Target, the DUF1254 domain-containing protein from Notoacmeibacter: MRPGLSALIVLAAGSATMPAHASCSQGRAIYHTPISRTELAFVTPEDAAAKTHEVDVRLGALESRAYINPSADLNQPVMTLPYQCPEDDLTEADLDACILYRGVVYALSAGETLRTLPDADKAAATQILLPNFSASLYGNPVLDAIEADGKQGDIFTLSGCGDE

Starting nanobody: QVQLVESGGGLVQPGGSLRLSCAASRSIRGFYRVGWYRQAPGKERESVASHYVFMYTYYADSVKGRFTISRDNAKNTVYLQMNSLKPEDTAVYYCTTRNFQTGKTSWGQGTQVTVSS

Predicted starting complex, target first:
């Protein structure tokens, strides 16, 4: 007499836990680096169709809004982080004088491949890379509020998601 | 605060052309964004064309090749040249700026464009 087929009962865990960041859109993503208290909080851009991003940047006590725009010349979006720029009547050179950081923005996937930063309505990247971010801030006298120990990192990890 | 006044709207036949102007109360050089939005009846407001700082110009797919944004810094004026107009371009067109330092957005009152036979 052969034994019958045993039914395998797979008990599902009773709690559904959502990964903290799995469903966050790029336009709401919040990033930190474990090296410092720097925060990058993406906010829904006013002009999502233009494929721009806006990011509230906290650097110690300093807070400013960064802008990320497409660049055909660089084939990647470019972040510009201003601080205390004059309100009007600026040339491009005058704007460059009040920029704390300007650089290409990359996304990093879990597979470590560099990719283009997702559009605001797409799933947030797990990490973003701001090349030369730490070096650009080092020794800048405008940035007295930034931690001076050089612990700024260039890689930021998804750590939260803002409200819609 | 910058104040924006649009003009140049009106009634035009399909295939025609129209030039919108936006006069600003102060210099618009160096603003993060200066541009044009539109809103047709029963539709969401949409971005049409914008100049962003650092040489980025955006056009909506529906207007590429037909519309051209430009500016005259001496007159603090932004223009939207609209060619090959279609009935689907009928909307109120708004001028807008976004201040680079404060992040504040300013809007004009709008100008009506009607494309009809």
């Amino acid at each position: 007499m052969r034994p019958g087929l045993s039914a395998l009962i797979v008990l599902a865990a009773g709690s559904a836990t959502m990964p903290a960041h799995a469903s966050c859109s790029q336009g709401r993503a919040i990033y930190h680096t474990p090296i410092s208290r720097t925060e990058l909080a993406f906010v829904t851009p006013e002009d999502a169709a233009a494929k721009t991003h806006e990011v509230d940047v906290r650097l110690g006590a300093l807070e400013s809004r960064a802008y990320i725009n497409p660049s055909a010349d660089l084939n990647q979006p470019v972040m510009t982080l201003p601080y205390q720029c004059p309100e009007d009547d600026l040339t491009e050179a005058d704007l460059d004088a009040c920029i704390l950081y300007r650089g290409v923005v990359y996304a990093l996937s879990a597979g470590e491949t560099l990719r283009t930063l997702p559009d605001a309505d797409k799933a947030a990247a797990t990490q973003i890379l701001l090349p030369n971010f730490s070096a650009s801030l080092y020794g800048n006298p405008v940035l007295d509020a930034i931690e001076a120990d050089g612990k700024q990192g260039d890689i930021f990890t998804l750590s939260g998601c803002g409200d819609e | 605060q910058v104040q924006l006044v649009e003009s140049g709207g009106g009634l035009v036949q399909p295939g025609g052309s129209l030039r919108l102007s936006c006069a600003a109360s102060r210099s618009i050089r160096g603003f993060y964004r200066v541009g044009w939005y539109r809103q047709a009846p029963g539709k969401e407001r949409e971005s049409v064309a914008s100049h962003y700082v650092f040489m980025y110009t955006y056009y909506a797919d529906s207007v590429k090749g037909r519309f051209t944004i430009s500016r005259d810094n001496a007159k603090n004026t932004v223009y939207l040249q609209m060619n090959s107009l279609k009935p689907e371009d009928t909307a109120v067109y708004y001028c807008t700026t976004r201040n680079f330092q404060t992040g504040k957005t300013s809007w004009g009152q709008g100008t009506q464009v009607t494309v009809s036979s």

The site on the target includes two acidic stretches, Glu46 to Glu54 and Glu87 to Asp96, along with uncharged residues such as Tyr67, Pro70 and Pro82. The nanobody meets it mainly through its three binding loops, CDR1, CDR2 and CDR3. Residues are numbered sequentially along each chain.

All structures and outcomes here are computed rather than measured, so real binding may differ. Each design changes the reference, meaning the best nanobody so far, and is compared with it.

## Design 1: Ser27

What happens on changing serine 27 to tryptophan in CDR1?

Result: The design scores far below the reference. Ser27 lies against target Asp89 and hydrogen-bonds to it. With tryptophan, the nanobody cannot be placed reliably, perhaps because the large ring has no room beside this acidic loop.

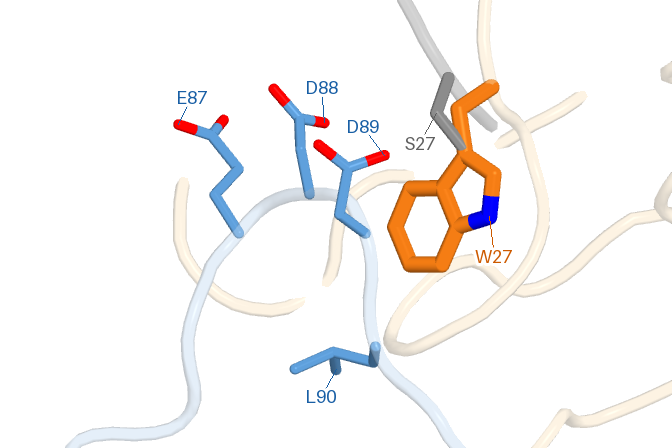
Serine 27 to tryptophan, with the old side chain gray, the new one orange and target Glu87 to Leu90 blue. Throughout, dashed lines are the polar contacts of just the one model drawn; the text counts only contacts that most of the models share.

## Design 2: Tyr52

How does tyrosine 52 to proline fare in CDR2?

Result: It is predicted to impair binding severely. Tyr52 hydrogen-bonds to target Asp47 and rests on Ala50 and Thr52. The proline version yields no dependable complex. Proline lacks both the aromatic ring and the hydroxyl, and may also distort the backbone.

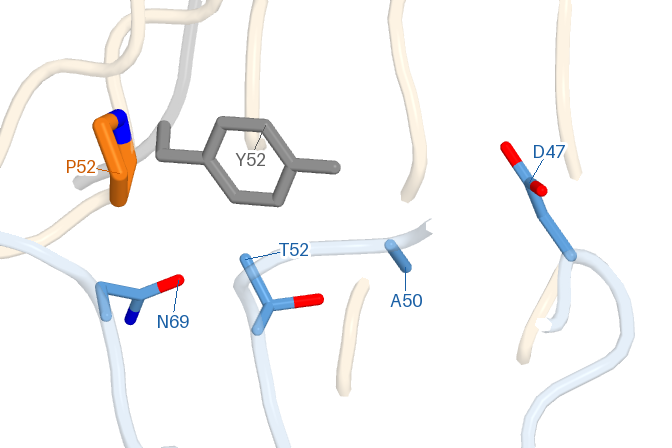
Tyrosine 52 to proline, near target Asp47, Ala50 and Thr52.

## Design 3: Ser27

What does serine 27 to threonine do?

Result: It is predicted to be tolerated, with no gain, so serine stays. Threonine only grazes target Asp89 and loses the hydrogen bond. That bond therefore seems dispensable, which points to bulk as the trouble with tryptophan.

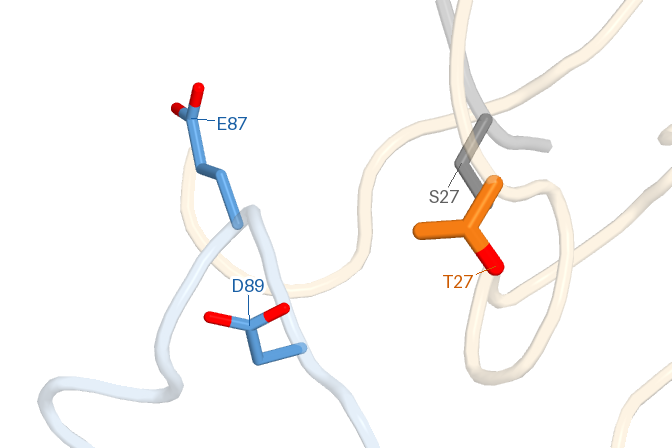
Serine 27 to threonine, beside target Glu87 and Asp89.

## Design 4: Tyr52

Where does tyrosine 52 to arginine rank?

Result: It ranks far lower. Arginine could in principle pair with target Asp47, yet no convincing arrangement emerges. As with proline, a plausible cause is the loss of the flat ring against target Ala50 and Thr52.

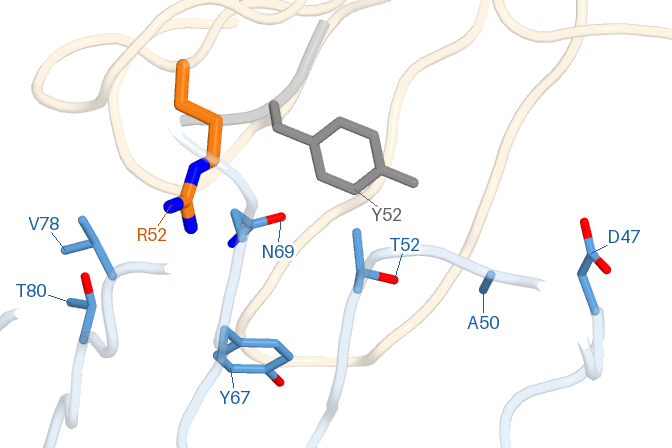
Tyrosine 52 to arginine, among target Asp47, Ala50, Thr52 and Tyr67.

## Design 5: Tyr58

What follows from changing tyrosine 58 to valine in CDR2?

Result: The change is predicted to be highly damaging. Tyr58 covers target Ala49 and Ala50, and with valine the nanobody's position becomes uncertain. Although hydrophobic, valine is probably too short to reach these alanines.

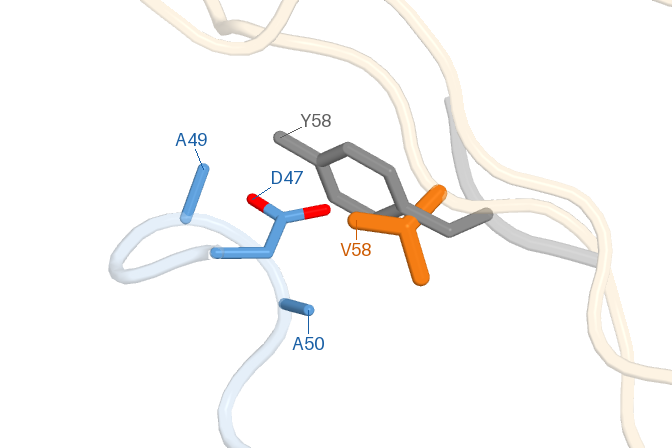
Tyrosine 58 to valine, with target Asp47, Ala49 and Ala50.

## Design 6: Met55

How does methionine 55 to aspartate, also in CDR2, compare?

Result: It scores above the reference and replaces it. Neither side chain touches the target consistently, but the neighbouring binder residue Phe54 gains contact with target Leu95. The benefit may be indirect, arising from how the loop sits.

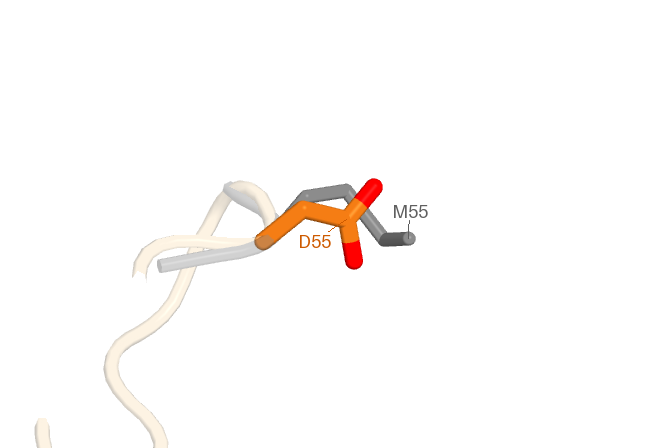
Methionine 55 to aspartate, with no target residue close enough to draw.

## Design 7: Tyr58

What is the effect of tyrosine 58 to phenylalanine?

Result: The design ranks about level with the reference, which keeps tyrosine. Phenylalanine covers target Ala49 and Ala50 as before. Taken with the valine result, this suggests that the ring matters here and the hydroxyl is optional.

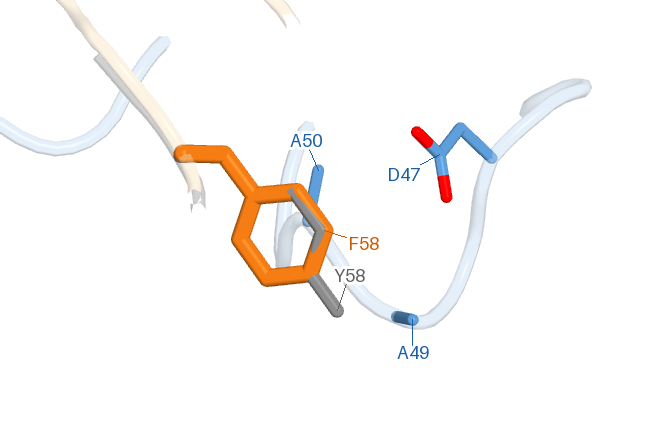
Tyrosine 58 to phenylalanine, with target Asp47, Ala49 and Ala50.

## Design 8: Arg33

What comes of changing arginine 33 to methionine in CDR1?

Result: It ranks lower. Arg33 forms a salt bridge with target Glu46, whereas uncharged methionine finds no lasting partner. A new hydrogen bond from the backbone of binder Asn99 to target Tyr67 apparently does not make up for the loss.

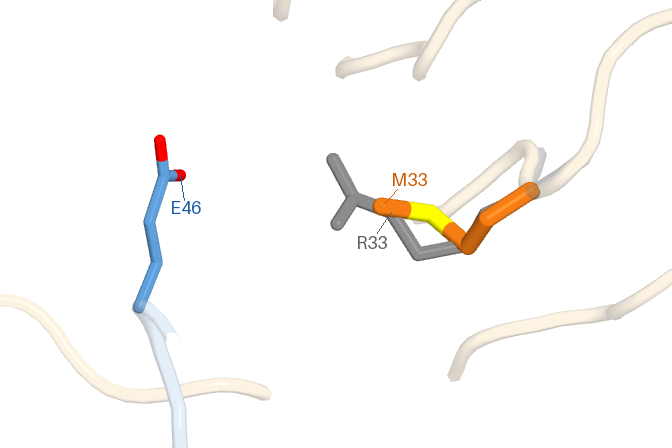
Arginine 33 to methionine, beside target Glu46.

## Design 9: Tyr56

How does the nanobody respond to tyrosine 56 to asparagine in CDR2?

Result: It scores far below the reference. Tyr56 hydrogen-bonds to the backbone of target Ala50 and lies against Asn69 and Pro70, while the shorter asparagine bonds to target Ser71 instead.

The wider interface seems to shift. Binder Arg98 gains a salt bridge to target Asp47, among other new contacts, but binder Tyr32 loses its hydrogen bond to target Asn69 and binder Arg33 its bridge to target Glu46. Tyr56 may help hold the whole nanobody in position.

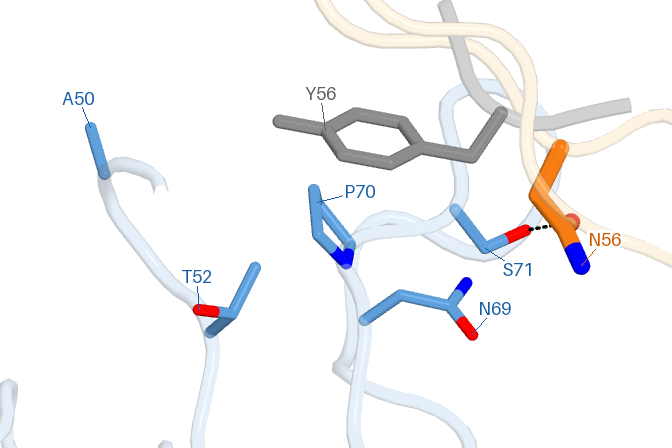
Tyrosine 56 to asparagine, near target Ala50, Asn69, Pro70 and Ser71.

## Design 10: Thr57, Phe100 and Gly103

What if threonine 57 to isoleucine in CDR2 is combined with phenylalanine 100 to leucine and glycine 103 to arginine in CDR3?

Result: The combination is predicted to improve binding and becomes the reference. Position 57 has no stable contact before or after. Leu100 keeps the backbone hydrogen bond to target Tyr67 and the packing against Tyr67 and Pro82, but no longer reaches Cys85, Leu95 or Ile99. Where Gly103 just brushes target Tyr67, Arg103 lies against target Arg65, despite their like charges.

Elsewhere, binder Ser27 gains a hydrogen bond to the backbone of target Leu90 and binder Arg29 meets target Glu92, while binder Thr105 loses its bond to target Glu46. These mixed contacts do not clearly explain the gain, and no single change can be credited.

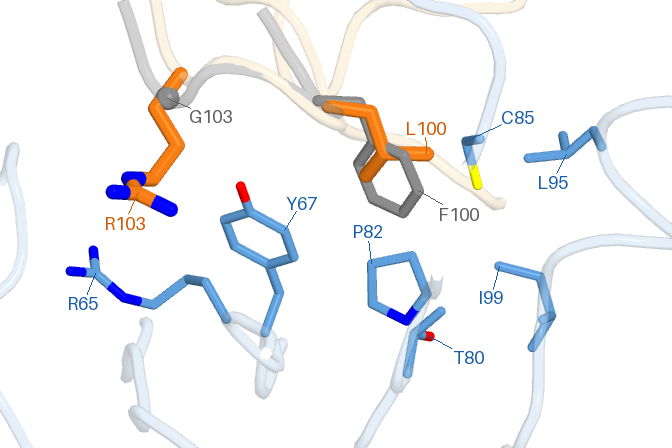
Phenylalanine 100 to leucine and glycine 103 to arginine, near target Arg65, Tyr67 and Pro82.

## Design 11: Arg98

Where does arginine 98 to tyrosine in CDR3 leave the design?

Result: It ranks much lower. Arg98 forms salt bridges with target Glu46 and Glu54, which seem to outweigh repulsion from nearby target Arg65. Tyrosine trades them for packing and a hydrogen bond with target Tyr67. CDR1 also loses contacts along target Leu90 to Glu92.

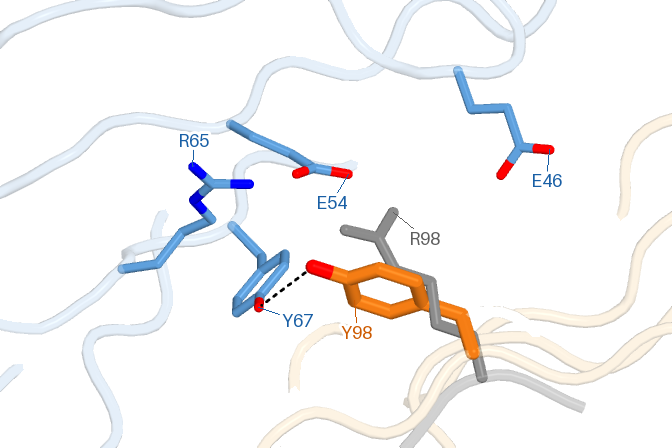
Arginine 98 to tyrosine, among target Glu46, Glu54, Arg65 and Tyr67.

## Design 12: Arg29

How does arginine 29 to tyrosine fare in CDR1?

Result: The change is predicted to be advantageous and is carried into the reference. Tyrosine gives up a salt bridge to target Glu92 but still lies along Leu90, Thr91 and Glu92, and binder Phe54 gains contact with target Ile99. Covering this surface may matter more than pairing with its charge.

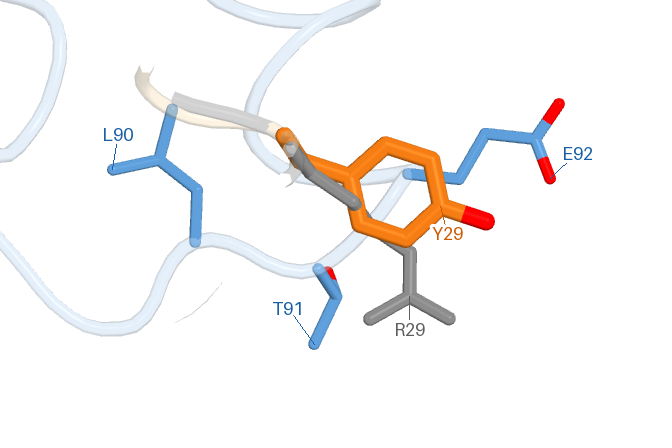
Arginine 29 to tyrosine, beside target Leu90, Thr91 and Glu92.

## Design 13: Gln101

What does glutamine 101 to asparagine do in CDR3?

Result: It is predicted to impair binding. Glutamine hydrogen-bonds to the target backbone at Gln84 and Cys85. Asparagine holds on to Cys85 only, probably because it is one carbon shorter. Binder Tyr32 also stops packing against target Asn69.

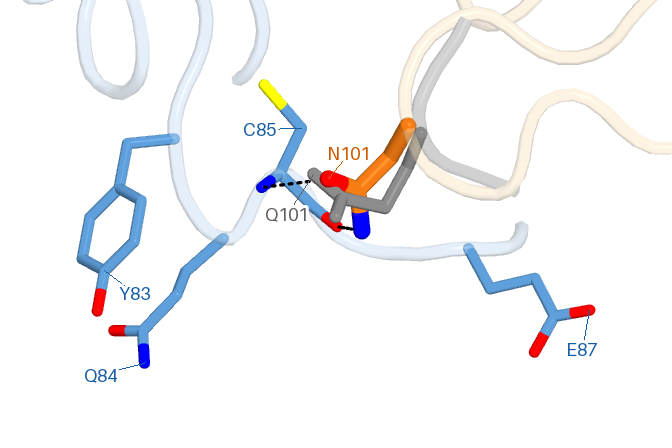
Glutamine 101 to asparagine, near target Gln84 and Cys85.

## Design 14: Gly30

What happens with glycine 30 to phenylalanine in CDR1?

Result: The design scores about the same, and glycine stays. Gly30 hardly reaches target Leu90, whereas the ring spreads over Leu90, Thr91, Glu92 and Leu95. However, binder Ser27 loses contacts with target Asp89 and Leu90, and binder Tyr29 with target Leu90, so gains and losses appear to cancel.

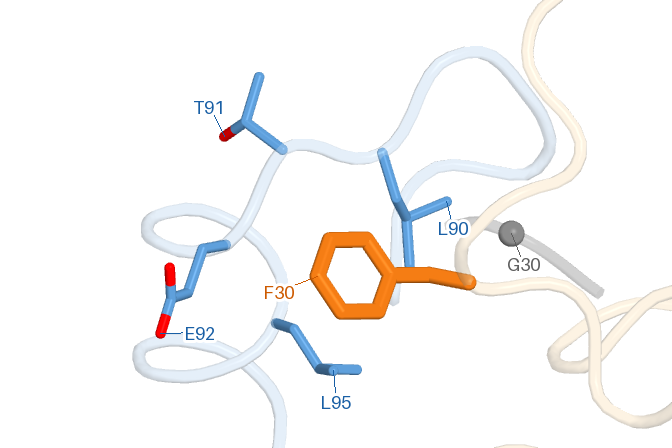
Glycine 30 to phenylalanine, with target Leu90, Thr91, Glu92 and Leu95.

## Design 15: Arg26

How does arginine 26 to lysine in CDR1 compare?

Result: It is predicted to be tolerated but no better, so arginine remains. Both side chains rest against target Asp88 and form a salt bridge with it, suggesting that either positive group serves.

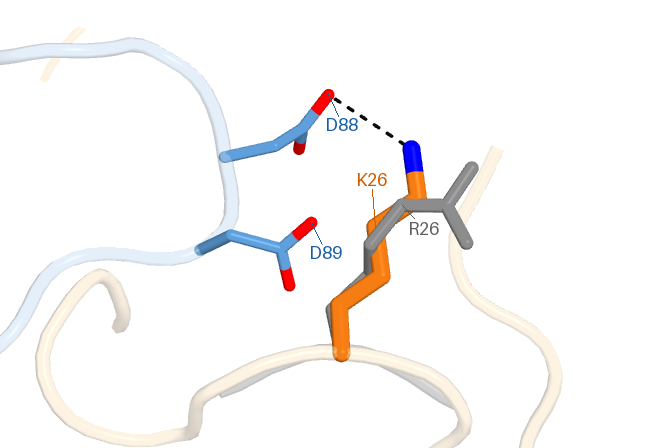
Arginine 26 to lysine, beside target Asp88 and Asp89.

## Design 16: Ser27, Tyr56 and Gln101

What if serine 27 to leucine, tyrosine 56 to methionine and glutamine 101 to phenylalanine come together, one in each loop?

Result: The design scores far below the reference, and its placement on the target is unreliable. The original side chains hydrogen-bond to the target backbone at Leu90, Ala50, Gln84 and Cys85, a role that hydrophobic replacements are poorly suited to fill. That may explain the drop, though each change's share is unknown.

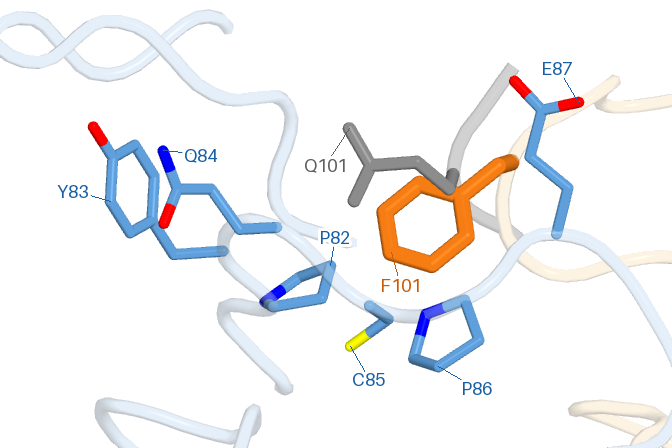
Glutamine 101 to phenylalanine, along target Pro82 to Glu87.

## Design 17: Tyr32

What is the effect of tyrosine 32 to phenylalanine in CDR1?

Result: It ranks lower. The ring still meets target Tyr67, but both the hydrogen bond and the packing with target Asn69 disappear. Here, unlike at binder position 58, the hydroxyl seems to matter.

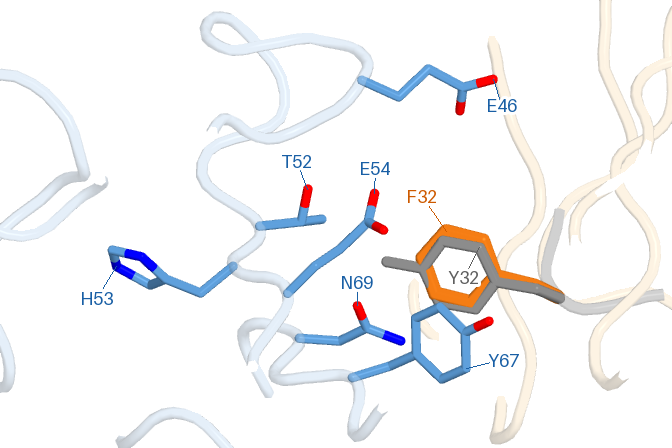
Tyrosine 32 to phenylalanine, near target Tyr67 and Asn69.

## What the predictions favor

Design 12 is the best overall and ranks far higher than the starting nanobody. It carries Tyr29, Asp55, Ile57, Leu100 and Arg103, and its interface is predicted with confidence.

Its sequence: QVQLVESGGGLVQPGGSLRLSCAASRSIYGFYRVGWYRQAPGKERESVASHYVFDYIYYADSVKGRFTISRDNAKNTVYLQMNSLKPEDTAVYYCTTRNLQTRKTSWGQGTQVTVSS

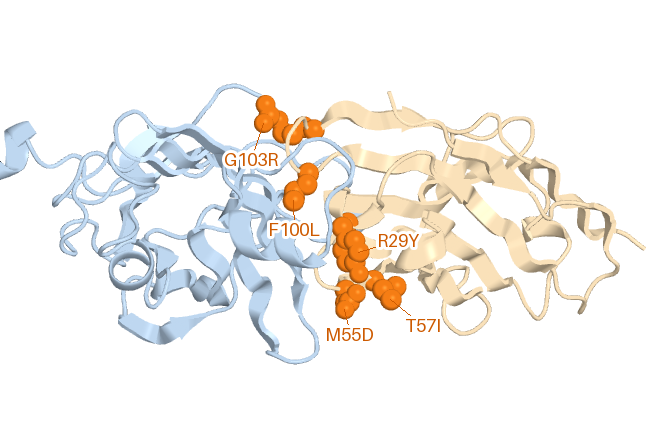
The whole complex, with the target pale blue, the nanobody pale orange and side chains that differ from the start as orange spheres.

The predictions favor positive charge at particular places: binder Arg33 and Arg98 facing target Glu46, with Arg98 also reaching target Glu54. Arginine or lysine serves at binder position 26, opposite target Asp88, but tyrosine is preferred to arginine at binder positions 29 and 52.

Aromatic rings at binder positions 32, 52, 54, 56 and 58 supply much of the modelled packing, though Phe54 itself is untested. Tyrosine is favored at 32, 52 and 56, while phenylalanine also suits 58. Position 101 favors glutamine's reach to the target backbone, 27 a small side chain, and 55 aspartate over methionine. Ile57, Leu100 and Arg103 are supported only as a set.

The changes to avoid, on these predictions, are a bulky residue at binder position 27, loss of the ring at 52, 56 or 58, loss of the hydroxyl at 32, a shorter amide at 101, and a neutral side chain at 33 or 98.